Designing a nanobody against a helix-and-strand face of an ApeI dehydratase-like protein

The target is the ApeI dehydratase-like domain-containing protein from Pseudoalteromonas luteoviolacea; the sequence shown may be one domain of it. The surface the binder covers is mostly greasy, with charges set into it. Val46, Val47, Leu49, Asp50 and Val53 line one helix, with Pro44 and Gly45 at its start. Tyr32 and Gln34 lie on another helix, and Met68, Glu69 and Val70 form a strand alongside. A loop near the start of the chain adds Glu4 and Lys6.

Target sequence: MNKEIKIPESQVVTENQQEVVLQLSITADVMYFQGHFPNAPVLPGVVLLDWAVQFAQRYFPFFSAHVMEVQALKFQKVIHPNSQVILNLNKSGDNKVVFRYHSCEGLHGAGRLLF

All structures and binding effects described here are computed predictions, not laboratory results.

The binder is a nanobody, numbered sequentially along the chain shown.

Starting nanobody: QVQLVESGGGLVQAGGSLRLSCAASGNISILMIVGWYRQTPGSQRELVATIVYDNLNSAGNTNYVDSVKGRFTISGDNAKNTVYLQMSSLKPEDTAVYYCNLHGLSAGKPIFGDYWGQGTQVTVSS

Computed backbone of the complex, before any changes:
């Protein structure tokens, strides 16, 4: 029985050539919440980066399969299990995607991917 | 570019133990996910365990699939740029080629990489 959940369920809110907005359902059974925690599991920041890369590659497929650079990487409010989080992916120029994760709690993470 | 070299596979009797090593040729950064995967012929590669490094947990946060919890332990030695999978209480169904994967920001550079090793065979006889 396959029980690993590596990437959250997503619903497309907006999709066009310049912008993708996804509503993410980040459930407690996402595997990155397990392991040793001091009573309050939180999503690691590198996982937000990994997810942003995967979603950007999916929704902007004419870019290279490789991210050449990550700029302006920022992690702020942590994400707890069972959270609803909006991911914005905005095309910037010919080879850039700006990503932002936010919710009613505020900004969770942001950065710029150069393809 | 990071190269990954797995070692430690081999033939072992059911109930036995093996320790797999994944040595990286470059410096491992604190923003990466390192995982062990396994694959049998005709099947997709499946996750076994991960260790996740980020700014808030430089010692690594470990995650396991249910089928290996309590039997396998993933760990890292940052001084040696090496991640280990200690496998105990091995069963014939653990027989597979085991692959190491590293993805994230490598070596303190702002470049996102996704790297795989060549694999090491683990065979568990009944």
């Amino acid at each position: 029985m396959n029980k690993e959940i590596k990437i959250p369920e997503s619903q497309v809110v907006t999709e066009n050539q310049q912008e993708v907005v996804l509503q993410l359902s980040i459930t407690a059974d996402v595997m990155y919440f397990q392991g040793h925690f001091p009573n309050a599991p939180v999503l690691p920041g590198v996982v937000l980066l990994d997810w942003a890369v995967q979603f950007a590659q999916r929704y902007f497929p004419f870019f290279s399969a490789h991210v050449m650079e990550v700029q302006a990487l920022k992690f702020q409010k942590v994400i707890h299990p069972n959270s609803q989080v909006i991911l914005n992916l905005n095309k910037s120029g010919d080879n850039k995607v700006v990503f932002r994760y936010h919710s009613c709690e505020g900004l969770h993470g942001a950065g710029r991917l150069l393809f | 570019q990071v190269q990954l070299v797995e070692s430690g596979g081999g033939l072992v009797q059911a109930g036995g133990s093996l320790r797999l090593s994944c040595a990286a040729s470059g410096n491992i950064s604190i923003l990466m996910i390192v995982g062990w995967y396994r694959q049998t012929p005709g099947s997709q590669r499946e996750l076994v365990a991960t260790i996740v490094y980020d700014n808030l947990n430089s010692a690594g946060n470990t995650n396991y699939v249910d089928s290996v919890k309590g039997r396998f332990t993933i760990s890292g030695d940052n001084a040696k740029n090496t991640v280990y999978l200690q496998m105990s209480s091995l069963k014939p169904e653990d027989t597979a080629v085991y692959y190491c994967n590293l993805h994230g920001l490598s070596a303190g550079k702002p470049i996102f990489g996704d790297y795989w090793g060549q694999g090491t065979q683990v065979t568990v006889s009944s």

In its model, the binder's Ile33 (CDR1) sits against target Tyr32, Val46, Val47 and Asp50. Val52 and Asp54 (CDR2) meet Pro44, and CDR3 lies over the second helix and the strand, with Leu105 and Phe112 as its greasy anchors. Each step below is compared with the template, the best design so far.

1. Step one combines L31M in CDR1 with F112Y in CDR3. The modelled interface improves, and this pair becomes the template. Leu31 packs against target Val46; Met31 keeps that contact and adds Phe75. Tyr112 still packs on Leu49, Asp50 and Val53, though it loses Val67, and it gains a hydrogen bond to Asp50 plus a backbone pairing with Met68. A likely reason is that tyrosine's hydroxyl gives the ring a polar partner, but the two substitutions are not separated.

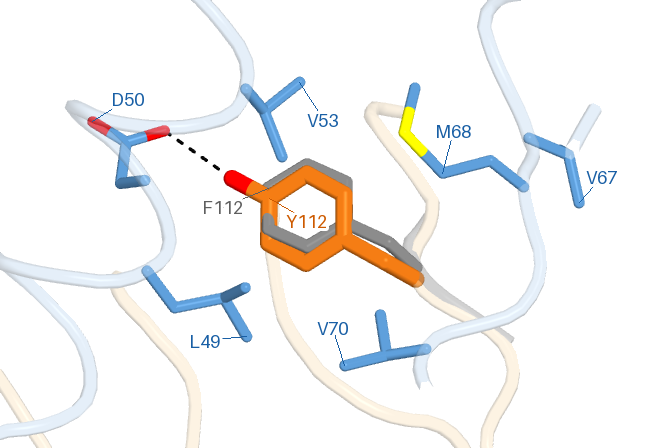
Close-up of F112Y, with the old side chain gray, the new one orange and target residues including Leu49, Asp50, Val53 and Met68 blue. Each close-up shows one of several predicted models, with close polar atoms joined by dashes; the description keeps to bonds found in a majority of the models.

2. The next substitution is M31A, alone, in CDR1. Predicted affinity decreases greatly, so the template stays. Met31 rests on target Val46 and Phe75, and with alanine the model no longer settles on a reliable placement of the binder. Alanine is much smaller, so the probable cause is lost greasy contact.

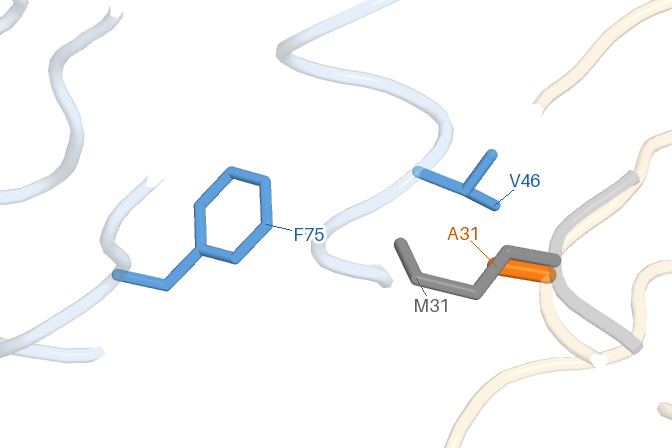
Close-up of M31A beside target Val46 and Phe75.

3. Step three joins M32N and I33P in CDR1 with V52F in CDR2. The variant is predicted to bind far more weakly, and the template is kept. Met32 only grazes target Val46, but Ile33 touches Tyr32, Val46, Val47 and Asp50, and Val52 touches Tyr32 and Pro44. No dependable pose remains to show new contacts. Proline stiffens the backbone and may disturb the loop, though any of the three could be responsible.

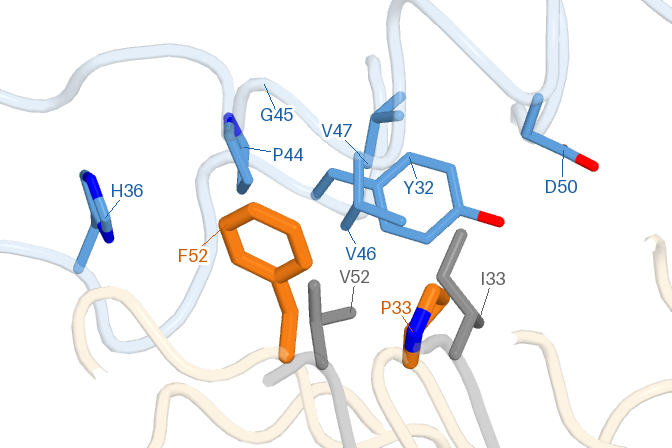
Close-up of I33P and V52F, laid onto the earlier design's pose, near target Tyr32, Pro44, Val46 and Val47.

4. Here I33L (CDR1), D54T (CDR2) and I111L (CDR3) are made together. The predicted effect is strongly negative, and the template is unchanged. Asp54 packs on target Pro44 and its side chain hydrogen-bonds to the backbone of Gly45, while Ile111 packs on Val67 and Glu69. The variant's binding position is too uncertain to read. Threonine lacks aspartate's charge and may hold Gly45 less well, but the blame cannot be assigned among the three.

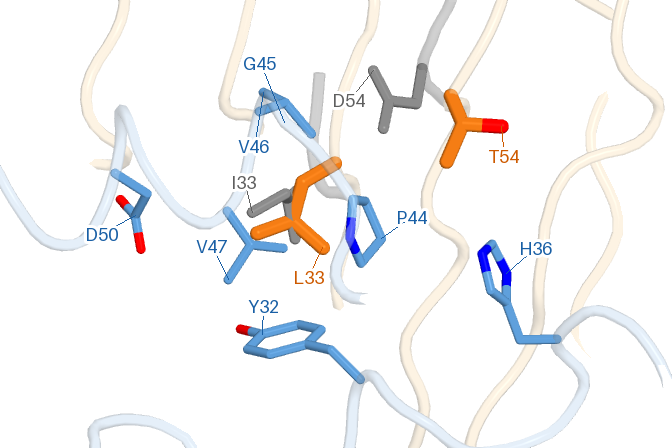
Close-up of D54T and I33L, laid onto the earlier design's pose, near target Pro44, Gly45, Val46 and Asp50.

5. Step five carries I33M in CDR1 with Y112V, G113F and Y115S in CDR3. It underperforms the template in silico by a wide margin and is dropped. Tyr112 packs on target Leu49, Asp50 and Val53 and hydrogen-bonds to Asp50; Tyr115 packs on Val67; Gly113 merely brushes His66 and Val67. The model finds no trustworthy arrangement for the variant. Valine cannot make a side-chain hydrogen bond to Asp50, which may contribute, but four changes are entangled.

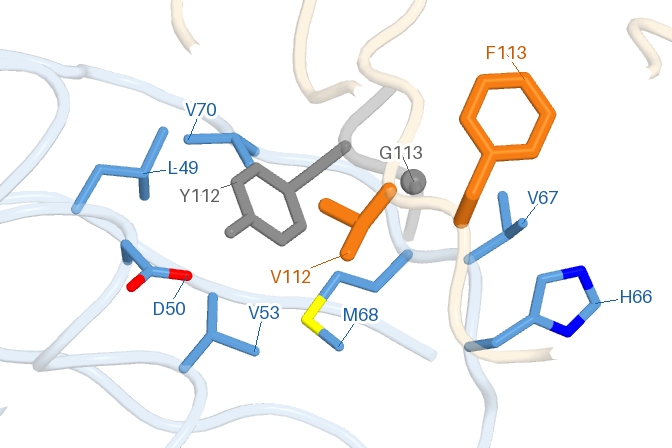
Close-up of Y112V and G113F, laid onto the earlier design's pose, near target Leu49, Asp50, Val53 and Val67.

6. M32F (CDR1), D54E (CDR2), G108S and P110R (both CDR3) come next. Predicted affinity increases, and the four are carried forward. Yet the contacts at these positions hardly move: Phe32 still only skims target Val46, Glu54 keeps Pro44 and the Gly45 backbone, Ser108 has no steady contact, and Arg110 retains its backbone pairing with Val70. Elsewhere, binder Thr50 and Asn63 gain packing on Tyr32, while Asn61 loses a hydrogen bond to that residue's backbone. These contacts don't show which substitution helps.

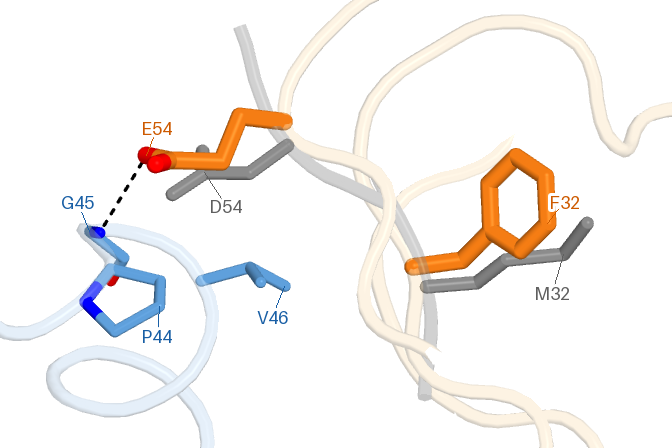
Close-up of D54E and M32F near target Pro44, Gly45 and Val46.

7. Three CDR3 substitutions follow: H103R, L105F and D114N. The new design outperforms the template in silico and replaces it. His103 packs on and hydrogen-bonds to target Asp50; Arg103 keeps the packing, forms a salt bridge with Asp50 and hydrogen-bonds to Tyr32. Phe105 holds Leu49 and Val70 and adds Leu73. Position 114 has no steady contact before or after. Arginine's positive charge suits Asp50, and that probably helps, though the larger Phe105 may share the credit.

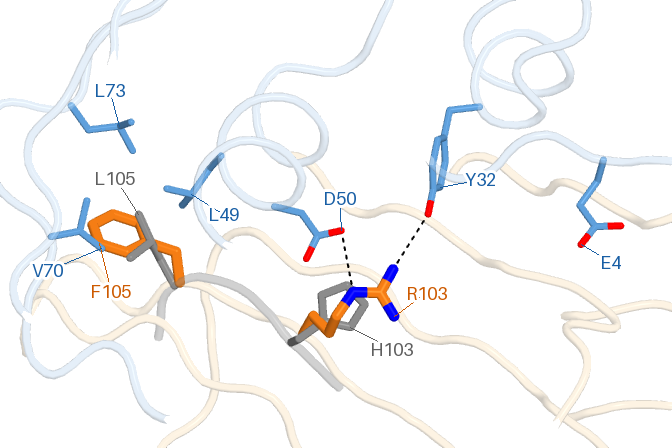
Close-up of L105F and H103R near target Tyr32, Leu49, Asp50 and Leu73.

8. Step eight pairs E54Y in CDR2 with R103L in CDR3. The modelled interface deteriorates severely, so the template remains. Glu54 now hydrogen-bonds to target His36 and to the Gly45 backbone and packs on His36 and Pro44, while Arg103 has its salt bridge with Asp50. The variant gives no binding mode worth trusting. Leucine has no charge to offer Asp50, a plausible cause, but E54Y could be equally at fault.

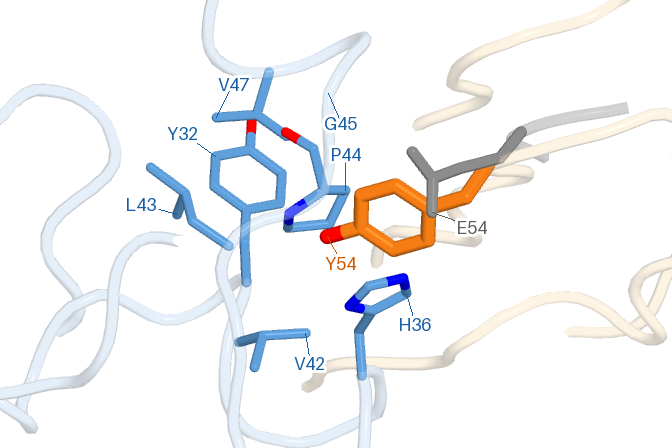
Close-up of E54Y, laid onto the earlier design's pose, near target His36, Pro44 and Gly45.

9. T50A and E54Q, both in CDR2, are tried together. Predicted affinity is essentially unchanged, and the template is retained. Thr50 only grazes target Met31 and Tyr32, and Ala50 still skims Tyr32. Gln54 keeps the hydrogen bonds to His36 and the Gly45 backbone, and the packing on Pro44. Arg103 loses its hydrogen bond to Tyr32. Glutamine is about as long as glutamate and also polar, which may be why it serves nearly as well without the charge.

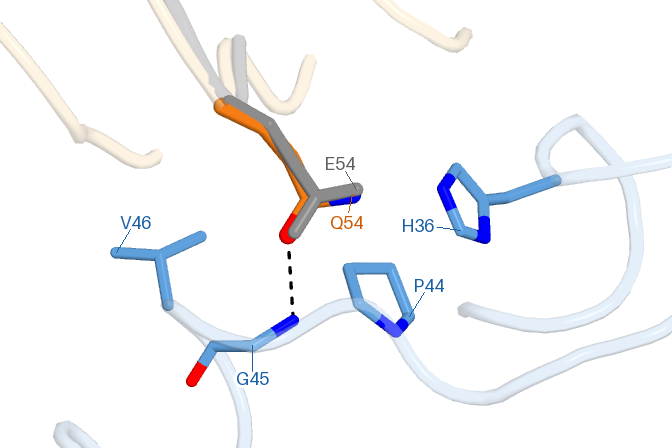
Close-up of E54Q near target His36, Pro44, Gly45 and Val46.

10. This step brings together F32G and I33P in CDR1 with R103K and Y112H in CDR3. The variant is predicted to bind much more weakly, leaving the template in place. Ile33 packs on target Val46, Val47 and Asp50; Arg103 and Tyr112 both engage Asp50, and Tyr112 also covers Leu49 and Val53. None of this can be traced in the variant, whose pose is unreliable. R103K at least preserves the positive charge, so the rigid proline is a likelier suspect, but nothing here isolates it.

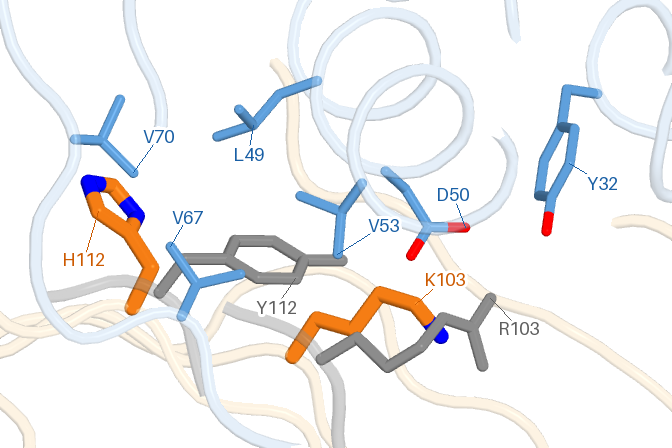
Close-up of Y112H and R103K, laid onto the earlier design's pose, near target Tyr32, Leu49, Asp50 and Val53.

11. E54N, in CDR2, is tested alone. Its predicted effect is strongly negative, and the template stands. Glu54 reaches target His36 and the Gly45 backbone; Asn54 still packs on Pro44, but loses His36 and hydrogen-bonds to the backbone of Val46 instead. Nearby, binder Asn61 loses His36, and Thr62 and Asn63 lose their hydrogen bonds to Gly35. Asparagine is polar but shorter, so lost reach is the probable reason.

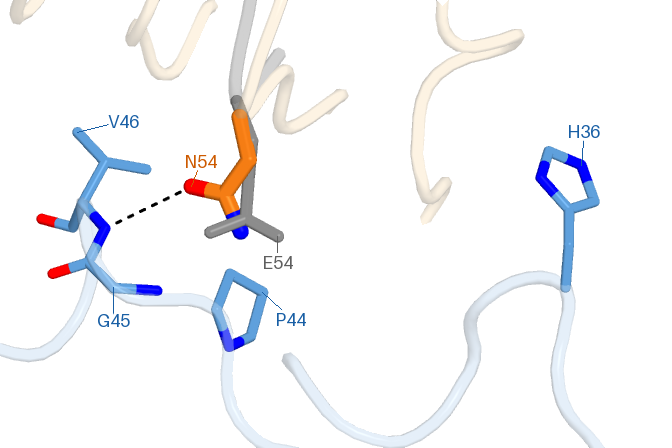
Close-up of E54N near target His36, Pro44, Gly45 and Val46.

12. Step twelve makes I33G (CDR1), Y53F (CDR2), R110K and Y112T (both CDR3) at once. It falls far below the template in silico and is not adopted. Ile33 and Tyr112 have the contacts described above, Tyr53 only brushes target Val46, and Arg110 packs on Glu69 and forms a salt bridge with it. The variant has no pose firm enough to interpret. Glycine removes the whole greasy side chain at position 33, a likely contributor, though not a proven one.

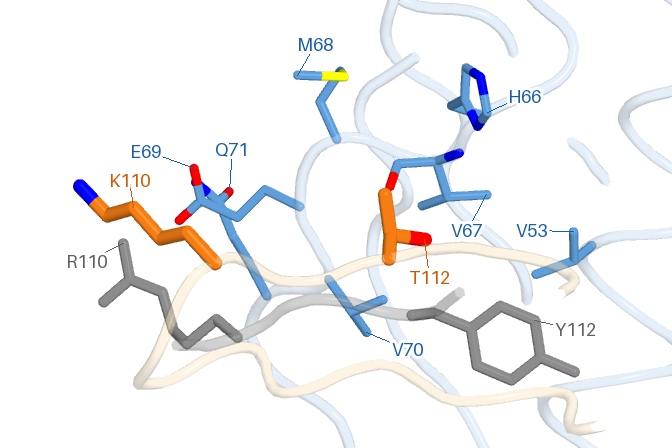
Close-up of Y112T and R110K, laid onto the earlier design's pose, near target Val53, Val67, Glu69 and Val70.

13. F32L and I33F in CDR1 are joined by Y53F in CDR2. Predicted affinity decreases sharply, so the template is kept. Here the contacts can be read: Leu32 now packs on target Val46, but Phe33 keeps only Val46, losing Val47 and Asp50. Phe53 has no steady contact. Binder Met31 also leaves Val46, Val52 leaves Pro44, and Glu54 loses the Gly45 backbone. Phenylalanine is bulkier than isoleucine and may push CDR1 out of place, although the trio is not separated.

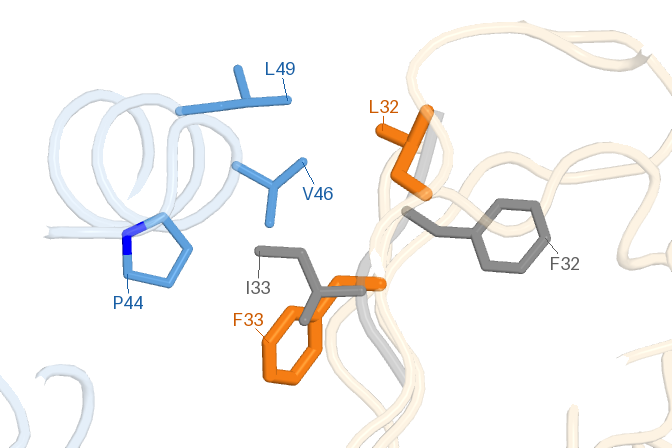
Close-up of I33F and F32L, with the old binder laid onto the new pose, near target Pro44, Val46 and Leu49.

14. R110K, in CDR3, is made by itself. The modelled interface improves, and Lys110 enters the template. The contacts do not explain this: Lys110 keeps its packing on target Glu69 and the backbone pairing with Val70, but the salt bridge that Arg110 had with Glu69 is no longer seen. Tyr112 gains a backbone pairing with Val67, and Asp66 loses packing on Asn2. Lysine does keep a positive charge near Glu69.

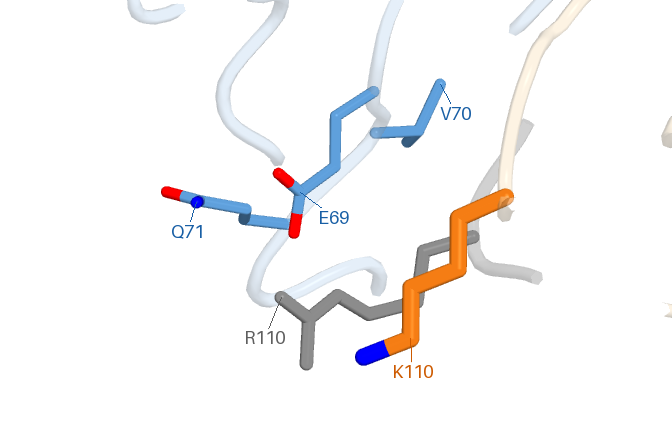
Close-up of R110K near target Glu69, Val70 and Gln71.

15. I33L, in CDR1, now appears alone. It is predicted to bind far more weakly, and the template is unchanged. Ile33 packs on target Val46, Val47 and Asp50; Leu33 keeps Asp50 and touches Tyr32, but loses both valines. Phe32 moves onto Val46 while Met31 leaves it, and Phe105 loses Leu73. The two side chains are equally greasy and similar in size, so the difference probably lies in their shape.

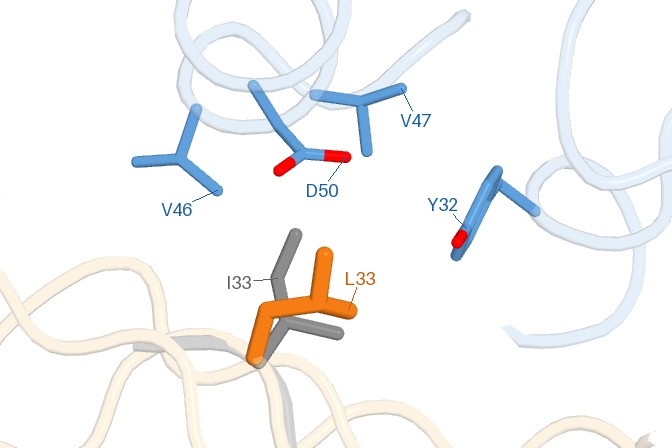
Close-up of I33L near target Tyr32, Val46, Val47 and Asp50.

16. K110Y and I111M, neighbors in CDR3, are changed together. The pair underperforms the template in silico, plainly though not drastically, and is set aside. Tyr110 keeps the backbone pairing with target Val70 but loses the packing on Glu69, and Met111 only grazes Met68, where Ile111 packs. Binder Asp66 also comes close to Glu4, a like charge. Losing lysine's positive charge near Glu69 may matter, but I111M could contribute too.

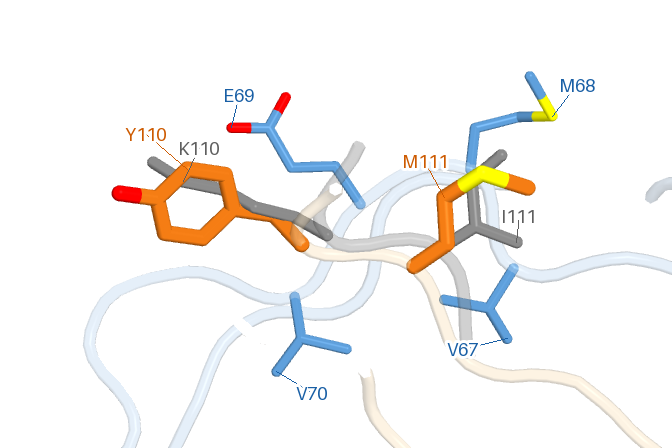
Close-up of K110Y and I111M near target Val67, Met68, Glu69 and Val70.

The best design is therefore the template set at step fourteen, predicted to bind far more tightly than the starting nanobody.

Final nanobody: QVQLVESGGGLVQAGGSLRLSCAASGNISIMFIVGWYRQTPGSQRELVATIVYENLNSAGNTNYVDSVKGRFTISGDNAKNTVYLQMSSLKPEDTAVYYCNLRGFSASKKIYGNYWGQGTQVTVSS

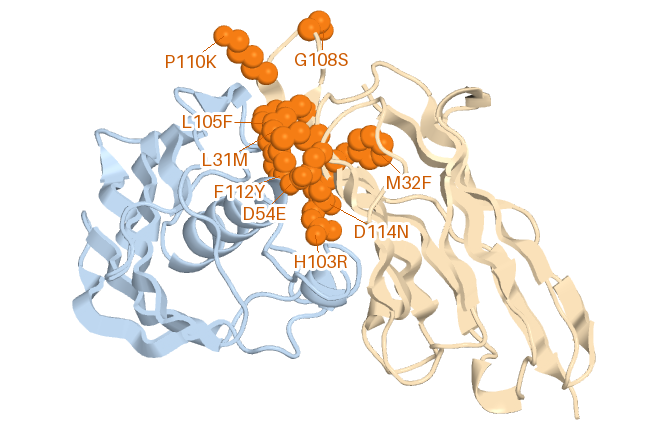
The whole final complex, with the target pale blue, the binder pale orange and the side chains that differ from the start shown as orange spheres.

What does this target want from a binder? The predictions favor a greasy CDR1 contact on Val46 and Val47. Isoleucine at 33 is the firmest choice: leucine fails alone, and proline, methionine, glycine and phenylalanine appear only in failed combinations. Methionine suits 31, where alanine is too small.

At 54, they favor a long, polar side chain that reaches His36 and the Gly45 backbone. Glutamate works, glutamine looks comparable, and asparagine should be avoided. Around Asp50, arginine at 103 and tyrosine at 112 are favored, though their replacements were never tested alone. Phenylalanine at 105 fits the greasy patch of Leu49, Val70 and Leu73, again with shared credit. Near Glu69, lysine at 110 is preferred over arginine, and tyrosine there looks unfavorable, with some doubt because I111M came with it.

The framework helps as well: Arg45 forms a salt bridge with Glu4 in the final model, and Asn61, Thr62 and Asn63 hydrogen-bond to the Gly35 backbone. Substitutions that might shift these supports deserve caution.